# Fitting a nanobody to a ParE-like toxin domain

This site puts two kinds of chemistry side by side. Its helices present hydrophobic side chains, which favor burial, next to positively charged ones, which need water or polar partners, and a strand runs nearby. A binder has to cover the first group without stranding the second. The target is a ParE-like toxin domain-containing protein from the Parcubacteria group, and the binder is a nanobody (VHH). All structures here are computed, so every effect on binding is a prediction, not a measurement.

Target sequence: MISSTTEKFELLFSKLPPHVQKSARRNLFMWMNNPSHPSLLFKKPFAGKPFWSIRITKGYRAIGYLKSDQMFWFWIGNHDDYERFLAKL

Starting nanobody: EVQLVESGGGVVQPGGSLRLSCAASGSISSNSDLAWYRQAPGKQRELVALIEVDGDIKSADSVKGRFTISRVNAKDTVYLQMNSLRPEDTALYYCYMFYFGRRSLSGYWGQGTLVTVSS

A model of the two together, with the target as the first chain:
């Protein structure tokens, strides 16, 4: 699977605590090789929309959009911000 | 684009040693995780050893104490030192590079090098 990150994702990632950054890297590694792994909770938050999410840690999530078999990771943040972001989509 | 080429596989007796090498045609970035996977006939591909960007190493329980992954970024090369080899280590060994940075999230696989452990 081909994927990339956006400028917004990279900015948000850079502001995360170091241990969250490490977990994000590990879970993106895992996603690239086994997106069905149960710890990722890889899922669509909304039916019929091209957004996908994965779990980074108990309190952090990442969101991407799927277009033409390519995933674009555009958001990462804590769970409360994740819920607020989803409410605005 | 990055191409990965493994070498160093061969036939060895139980208890022997081999050193696998994986050369990258591009550059191995300091933002890359590097890994060795293996696949025995009739089995699923499994992670053998991983060296992360920060130097943390993870290994499969079956190879701990026997296999050592290392990297030399200046040579664009990752290594797997395999000691105390057993027949169950017989497999096709693949190099893998995971790059995360500069708007890219990419995985690259080598074609594999065969290791056969038999008397």
């Amino acid at each position: 699977m081909i994927s990339s990150t956006t400028e917004k994702f990279e900015l948000l990632f850079s502001k995360l605590p170091p241990h969250v950054q490490k977990s994000a890297r590990r879970n993106l590694f895992m996603w690239m090789n086994n997106p069905s792994h149960p710890s990722l909770l890889f899922k669509k938050p909304f039916a019929g929309k091209p957004f996908w999410s994965i779990r980074i840690t108990k309190g952090y999530r990442a969101i991407g959009y799927l277009k033409s078999d390519q995933m674009f990771w555009f958001w990462i943040g804590n769970h409360d911000d994740y819920e607020r972001f989803l409410a605005k989509l | 684009e990055v191409q990965l080429v493994e070498s160093g596989g061969g036939v060895v007796q139980p208890g022997g040693s081999l050193r696998l090498s994986c050369a990258a045609s591009g550059s191995i970035s300091s933002n890359s995780d590097l890994a060795w996977y293996r696949q025995a006939p009739g089995k699923q591909r499994e992670l053998v050893a991983l060296i992360e960007v920060d130097g943390d190493i993870k290994s499969a329980d079956s190879v701990k104490g026997r296999f050592t992954i290392s990297r030399v970024n200046a040579k664009d090369t990752v290594y797997l030192q395999m000691n105390s080899l057993r027949p169950e280590d017989t497999a096709l060994y693949y190099c893998y590079m995971f790059y995360f940075g500069r708007r890219s999230l990419s995985g690259y696989w080598g074609q594999g090098t065969l290791v056969t452990v038999s008397s």

Numbering is sequential along each chain and follows no antibody scheme. At the start, the binder's CDR2 sets E52, D54 and D56 against the target's K22 and R26. CDR3 lays Y96, F98, F100 and L105 over a hydrophobic patch that includes target L28, F29 and M32. Every swap is in the binder, and each variant is built on and compared with the running best.

## F98→W

F98→W is predicted to impair binding severely. The CDR3 phenylalanine rests against target L28, F29 and M32, in the middle of the patch. With tryptophan, the model finds no reliable placement for the nanobody. The double ring may be too large for the space, although without a pose that remains an inference. F98 stays.

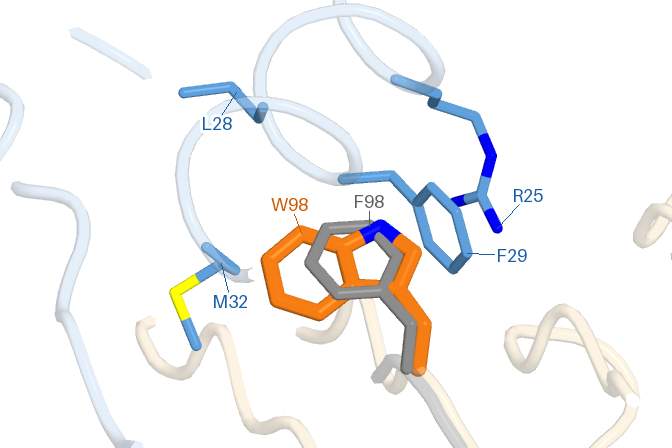
F98→W beside target R25, L28, F29 and M32, with the old side chain gray, the new one orange and target residues blue. Each close-up shows one of several predicted models, with close polar atoms joined by dashes; only those that persist from model to model count as bonds in the text.

## Y96→R

Y96→R brings a large predicted loss. This CDR3 tyrosine does two jobs, leaning on target F29 and N33 while hydrogen-bonding to N33. The arginine variant has no dependable pose. A flexible, charged side chain is probably a poor substitute for a ring beside F29, and the swap is dropped.

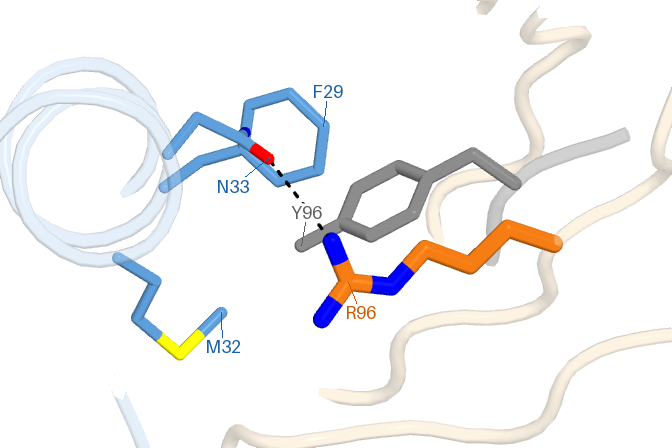
Y96→R with target F29, M32 and N33.

## V53→N

V53→N is expected to enhance affinity. Valine in CDR2 offers target R25 only nonpolar contact. Asparagine keeps touching R25 and adds a hydrogen bond, and the backbone of binder F100 gains one to the same arginine. An amide can accept a hydrogen bond from a guanidinium group, which likely explains the advantage. This variant becomes the running best.

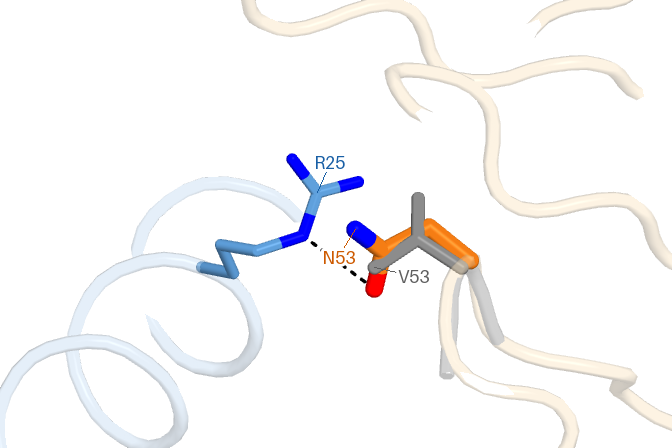
V53→N next to target R25.

## N53→V + Y99→R

N53→V + Y99→R scores below the running best. Restoring valine keeps the contact with target R25 but removes the hydrogen bond. Position 99 in CDR3 has no consistent target contact as either tyrosine or arginine. The result agrees with a preference for asparagine at 53, though an indirect effect of R99 cannot be excluded. N53 and Y99 remain.

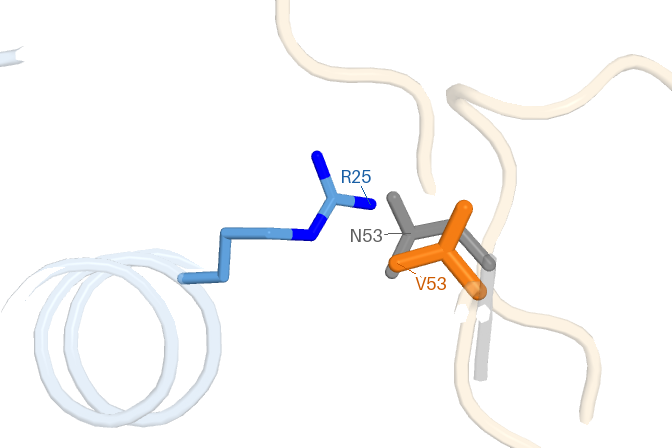
The N53→V swap and target R25.

## S32→R + L105→M

S32→R + L105→M is expected to hurt binding. Position 32 in CDR1 only grazes target R25, before and after. In CDR3, methionine keeps the leucine's contacts with target S3, L28 and M32, reaches W73 and adds a backbone hydrogen bond to S3.

Elsewhere, binder Y37 gains a hydrogen bond to target N33, but binder F100 leaves target T5. Target R26 loses its packing with E52 and its salt bridge with D56, and meets the binder's like-charged K58 instead. These shifts may outweigh the additions, but neither swap can be blamed alone. Both are discarded.

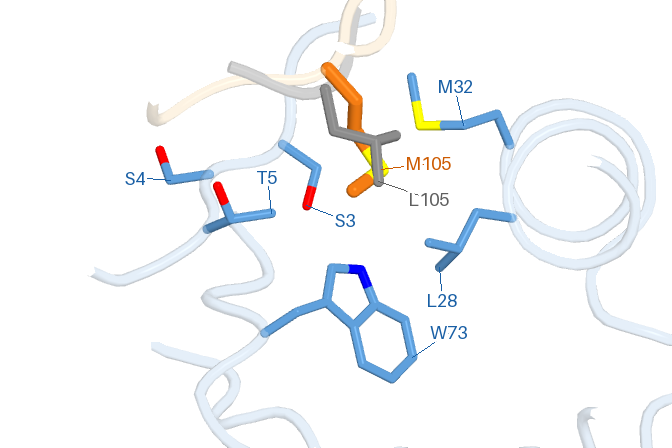
L105→M among target S3, S4, T5, L28, M32 and W73.

## Y96→W

Y96→W is expected to reduce affinity sharply. Tryptophan still touches target F29 and N33 and extends to M32, but the hydrogen bond to N33 is gone. Binder G107 and W109 find new contacts with target M1 and N33, respectively. Meanwhile the E52 packing and D56 salt bridge with target R26 disappear, as does binder F100's contact with T5.

Taken with the arginine variant, this suggests that the position needs tyrosine's particular combination of ring size and hydroxyl. Y96 is kept.

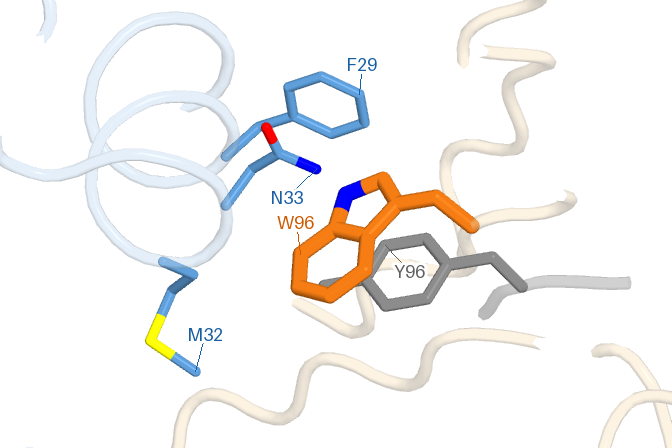
Y96→W alongside target F29, M32 and N33.

## R102→N + R103→G

R102→N + R103→G gives a predicted gain. Position 102 in CDR3 hardly meets target E10 with either side chain. Glycine at 103 gives up the arginine's packing and salt bridge with target E7, yet retains the backbone hydrogen bonds to T5 and E10.

The contacts do not explain the gain. Less positive charge near a basic site could help, as could an easier loop conformation, and neither swap is tested alone. Both join N53 in the running best.

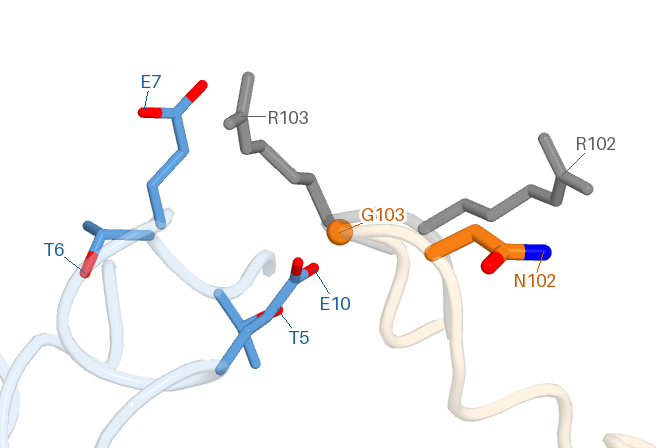
R102→N + R103→G near target T5, T6, E7 and E10.

## K58→I + L105→F

K58→I + L105→F scores far below the running best. K58 in CDR2 lies close to the like charge of target R26, while L105 now touches L28 and M32. Isoleucine could in principle relieve that repulsion, but the variant yields no trustworthy pose. This pair alone cannot show which swap is responsible, and neither is kept.

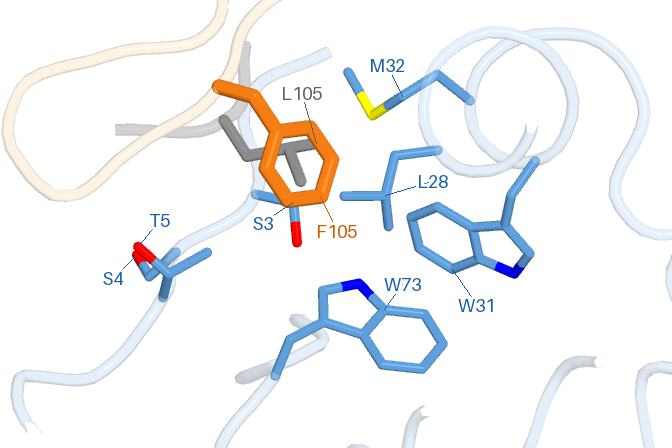
L105→F amid target S3, S4, T5, L28, W31, M32 and W73.

## L105→F

L105→F by itself is also a large predicted loss. The leucine's fit against target L28 and M32 gives way to a complex that cannot be placed with confidence. A rigid ring may suit this spot less well than a branched aliphatic chain. This swap is enough to account for the preceding result, leaving the effect of K58→I unknown. Leucine stays.

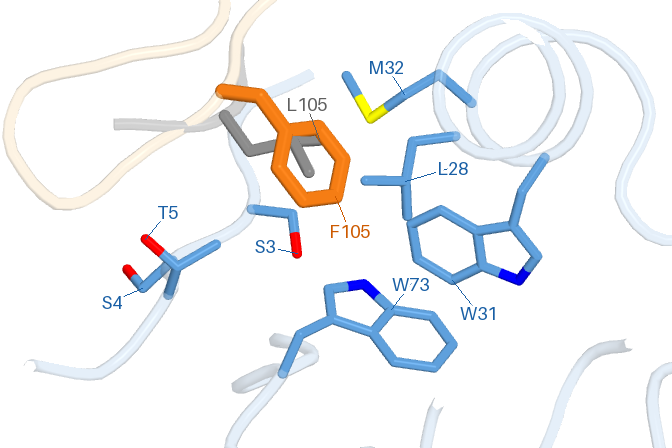
L105→F with target S3, S4, T5, L28, W31, M32 and W73 around it.

## G107→F

G107→F is expected to hurt binding badly. The CDR3 glycine just brushes target M32. Phenylalanine might seem a natural partner for methionine, but no credible pose emerges. The loop may lack room for an aromatic ring here, so G107 is retained.

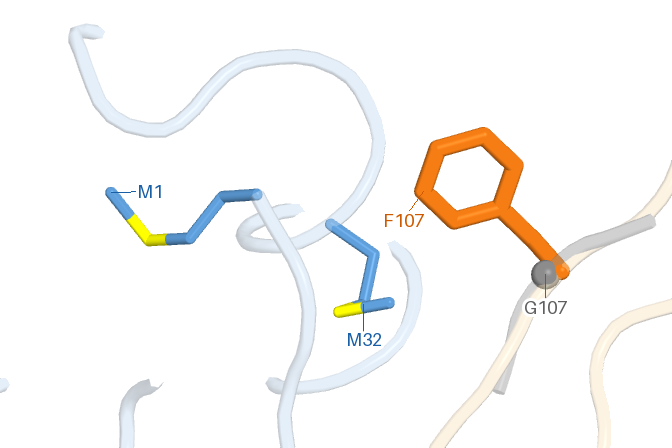
G107→F near target M1 and M32.

## L50→V + G107→N

L50→V + G107→N leaves predicted binding about the same. Valine in CDR2 preserves the leucine's contact with target F29. Asparagine at 107 settles against target M32 and hydrogen-bonds to the backbone of M1. A bond to a chain end, which is often mobile, may be worth little. The running best is unchanged.

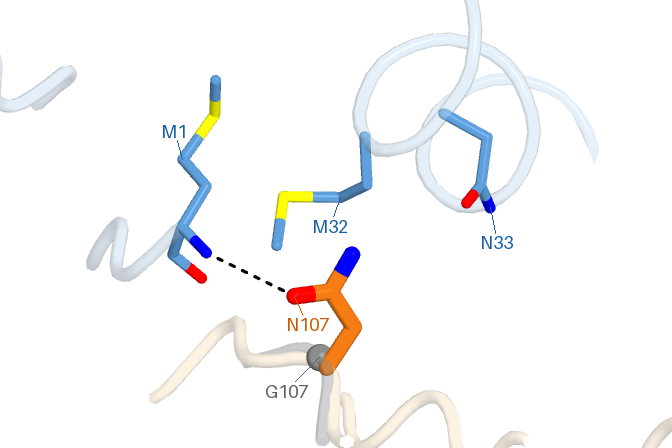
G107→N with target M1, M32 and N33.

## S106→G

S106→G scores level with the running best. Serine and glycine at this CDR3 position both make only glancing contact with target M32. The hydroxyl appears to contribute little, and extra backbone freedom brings no evident benefit. The swap is not adopted.

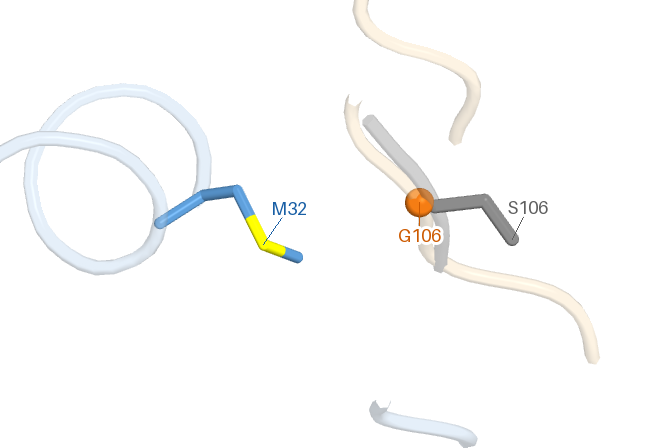
S106→G beside target M32.

## L50→V

L50→V alone makes no appreciable difference to predicted affinity. Both side chains touch target F29, so a shorter aliphatic group seems sufficient to cover this part of the ring. With nothing gained, L50 remains.

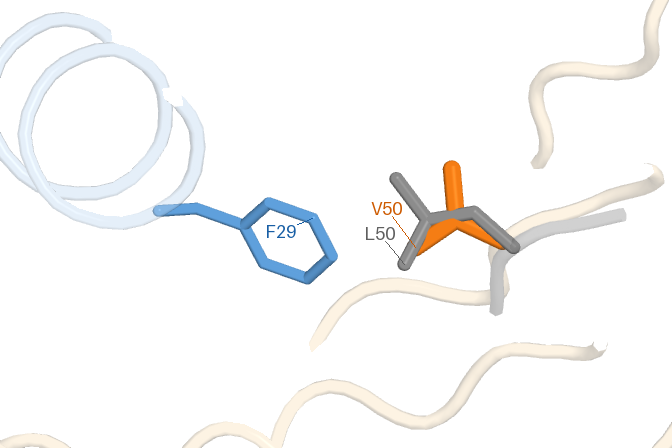
L50→V and target F29.

## G107→N

G107→N alone is predicted to be neutral. Asparagine turns the glycine's faint contact with target M32 into a closer one, this time without the bond to M1, and binder L105 picks up target W31. Position 107 thus appears to accept a modest polar side chain, though not the bulkier phenylalanine. Neither this swap nor L50→V seems to have masked a benefit in their pairing, and glycine stays.

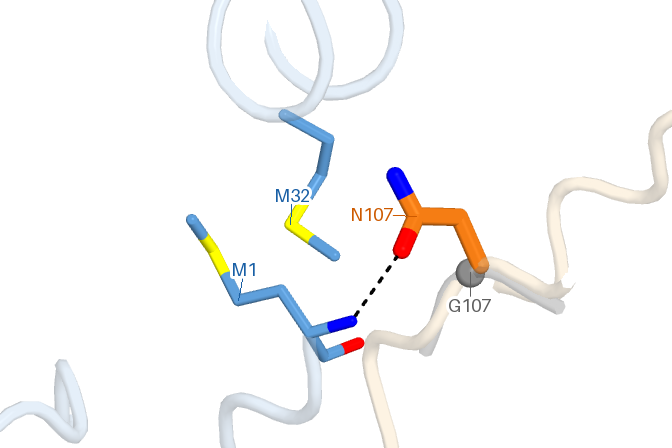
G107→N close to target M1 and M32.

## F100→W

F100→W is expected neither to help nor to hurt. The CDR3 phenylalanine lies among target F9, F13, R25 and L28. Tryptophan keeps these neighbors, reaches T5 and E10, and hydrogen-bonds to E10.

In exchange, its backbone bond to R25 is lost, along with binder G103's bond to E10. The E52 packing and D56 salt bridge with target R26 go too. The pocket seems to hold either ring, with gains and losses roughly canceling. F100 is kept.

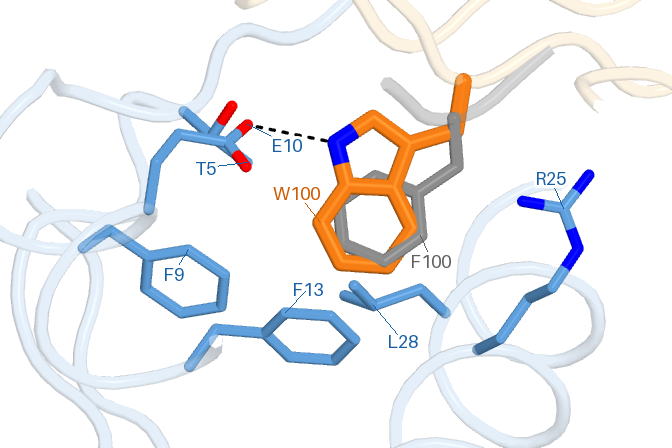
F100→W among target T5, F9, E10, F13, R25 and L28.

## S104→D + L105→F

S104→D + L105→F is predicted to impair binding heavily. Beforehand, S104 in CDR3 skims target T5 and L105 meets L28 and M32. Afterward, the model cannot settle on a pose. Since L105→F does this alone, the result shows only that aspartate fails to compensate. Both swaps are left behind.

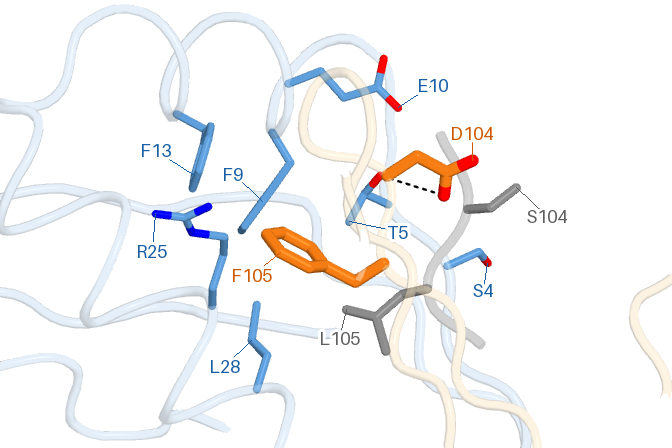
S104→D + L105→F with target S4, T5, F9, E10, F13, R25 and L28.

## L105→F + S106→G

L105→F + S106→G comes with a steep predicted loss. Here a pose does form. Phenylalanine extends beyond target L28 and M32 to S3, T5, W31 and W73, with a backbone hydrogen bond to S3. G106 lightly touches target M1 and I2 as well as M32, and binder S104 gains a backbone bond to T5.

However, binder F100 loses its contact with target F9 and its backbone bond to R25. Accommodating the ring may pull the loop out of position, despite the wider contact. The pair is not carried forward.

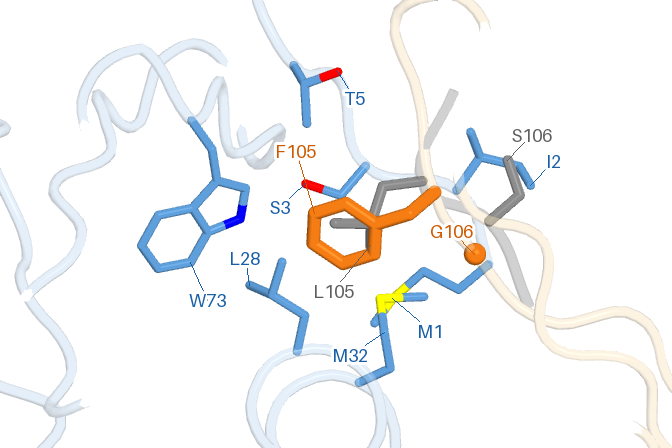
L105→F + S106→G beside target M1, I2, S3, T5, L28, M32 and W73.

## L50→F

L50→F is expected to reduce affinity. Leucine touches target F29, whereas phenylalanine holds no lasting contact with the target. The E52 packing and D56 salt bridge with target R26 are also lost. Since valine is tolerated, the likely problem is a ring that fits poorly and unsettles the rest of CDR2. L50 stays.

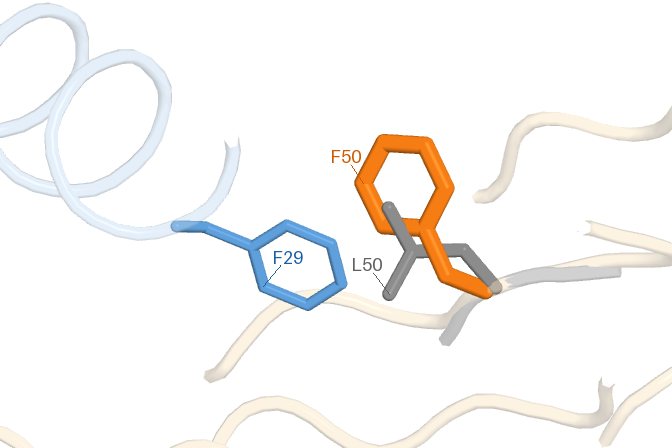
L50→F shown with target F29.

## S32→T + L105→F

S32→T + L105→F scores far below the running best. Threonine, like serine, is only at the fringe of target R25. Phenylalanine again adds target S3, T5, W31 and W73 to the leucine's L28 and M32. These contacts do not explain the loss, but it matches every other variant carrying F105. Neither swap is retained.

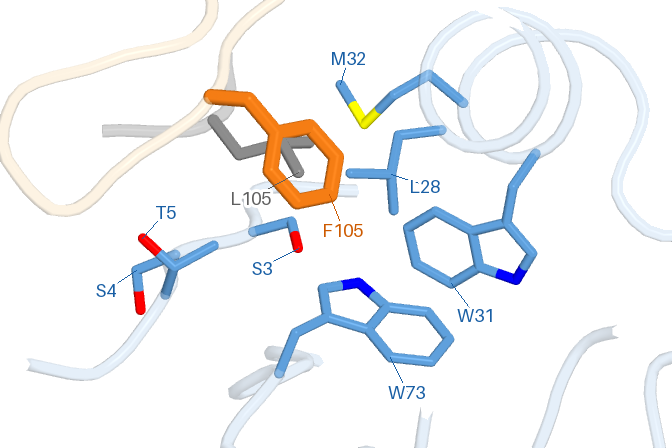
L105→F surrounded by target S3, S4, T5, L28, W31, M32 and W73.

## The resulting design

The overall best carries V53→N + R102→N + R103→G. It is predicted to bind better than the starting nanobody, and its modeled interface is moderately confident.

Final nanobody: EVQLVESGGGVVQPGGSLRLSCAASGSISSNSDLAWYRQAPGKQRELVALIENDGDIKSADSVKGRFTISRVNAKDTVYLQMNSLRPEDTALYYCYMFYFGNGSLSGYWGQGTLVTVSS

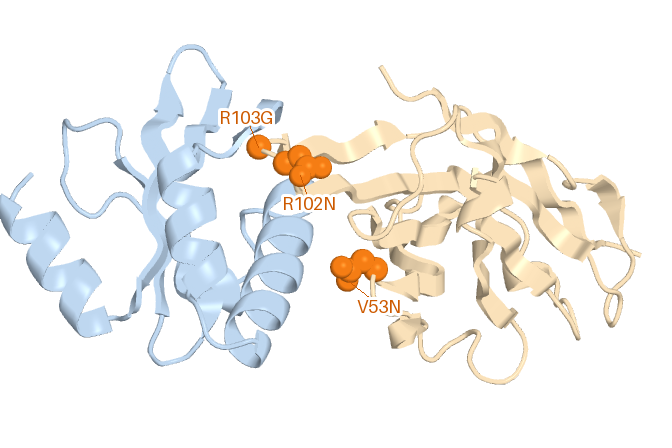
The whole final complex, with the target pale blue, the binder pale orange and side chains that differ from the start as orange spheres.

## What this target wants

The predictions favor a closely fitted hydrophobic center. Binder F98 covers target L28, F29 and M32, while Y96 pairs ring contact at F29 with a hydrogen bond to N33. Leucine is the preferred residue at 105, against L28 and M32. Position 50 takes a compact aliphatic side chain, leucine or valine, against F29. Position 100 accepts phenylalanine or tryptophan among target F9, F13, R25 and L28.

At the basic edge, the models favor acidic and polar partners. Binder E52, D54 and D56 form salt bridges across target K22 and R26, and D33 forms one with R25, although none of these acids is tested by a swap. Asparagine is preferred to valine at 53, with the caveat that its hydrogen bond to R25 is absent from the final model. The N102 and G103 pair is favored over the arginines, preserving backbone bonds to target T5 and E10 without the salt bridge to E7.

The predictions argue against tryptophan or arginine at 96, tryptophan at 98, and phenylalanine at 50, 105 or 107. Added bulk can touch more of this target and still score lower, often while displacing contacts elsewhere, so any larger side chain should be judged by what happens across the whole interface.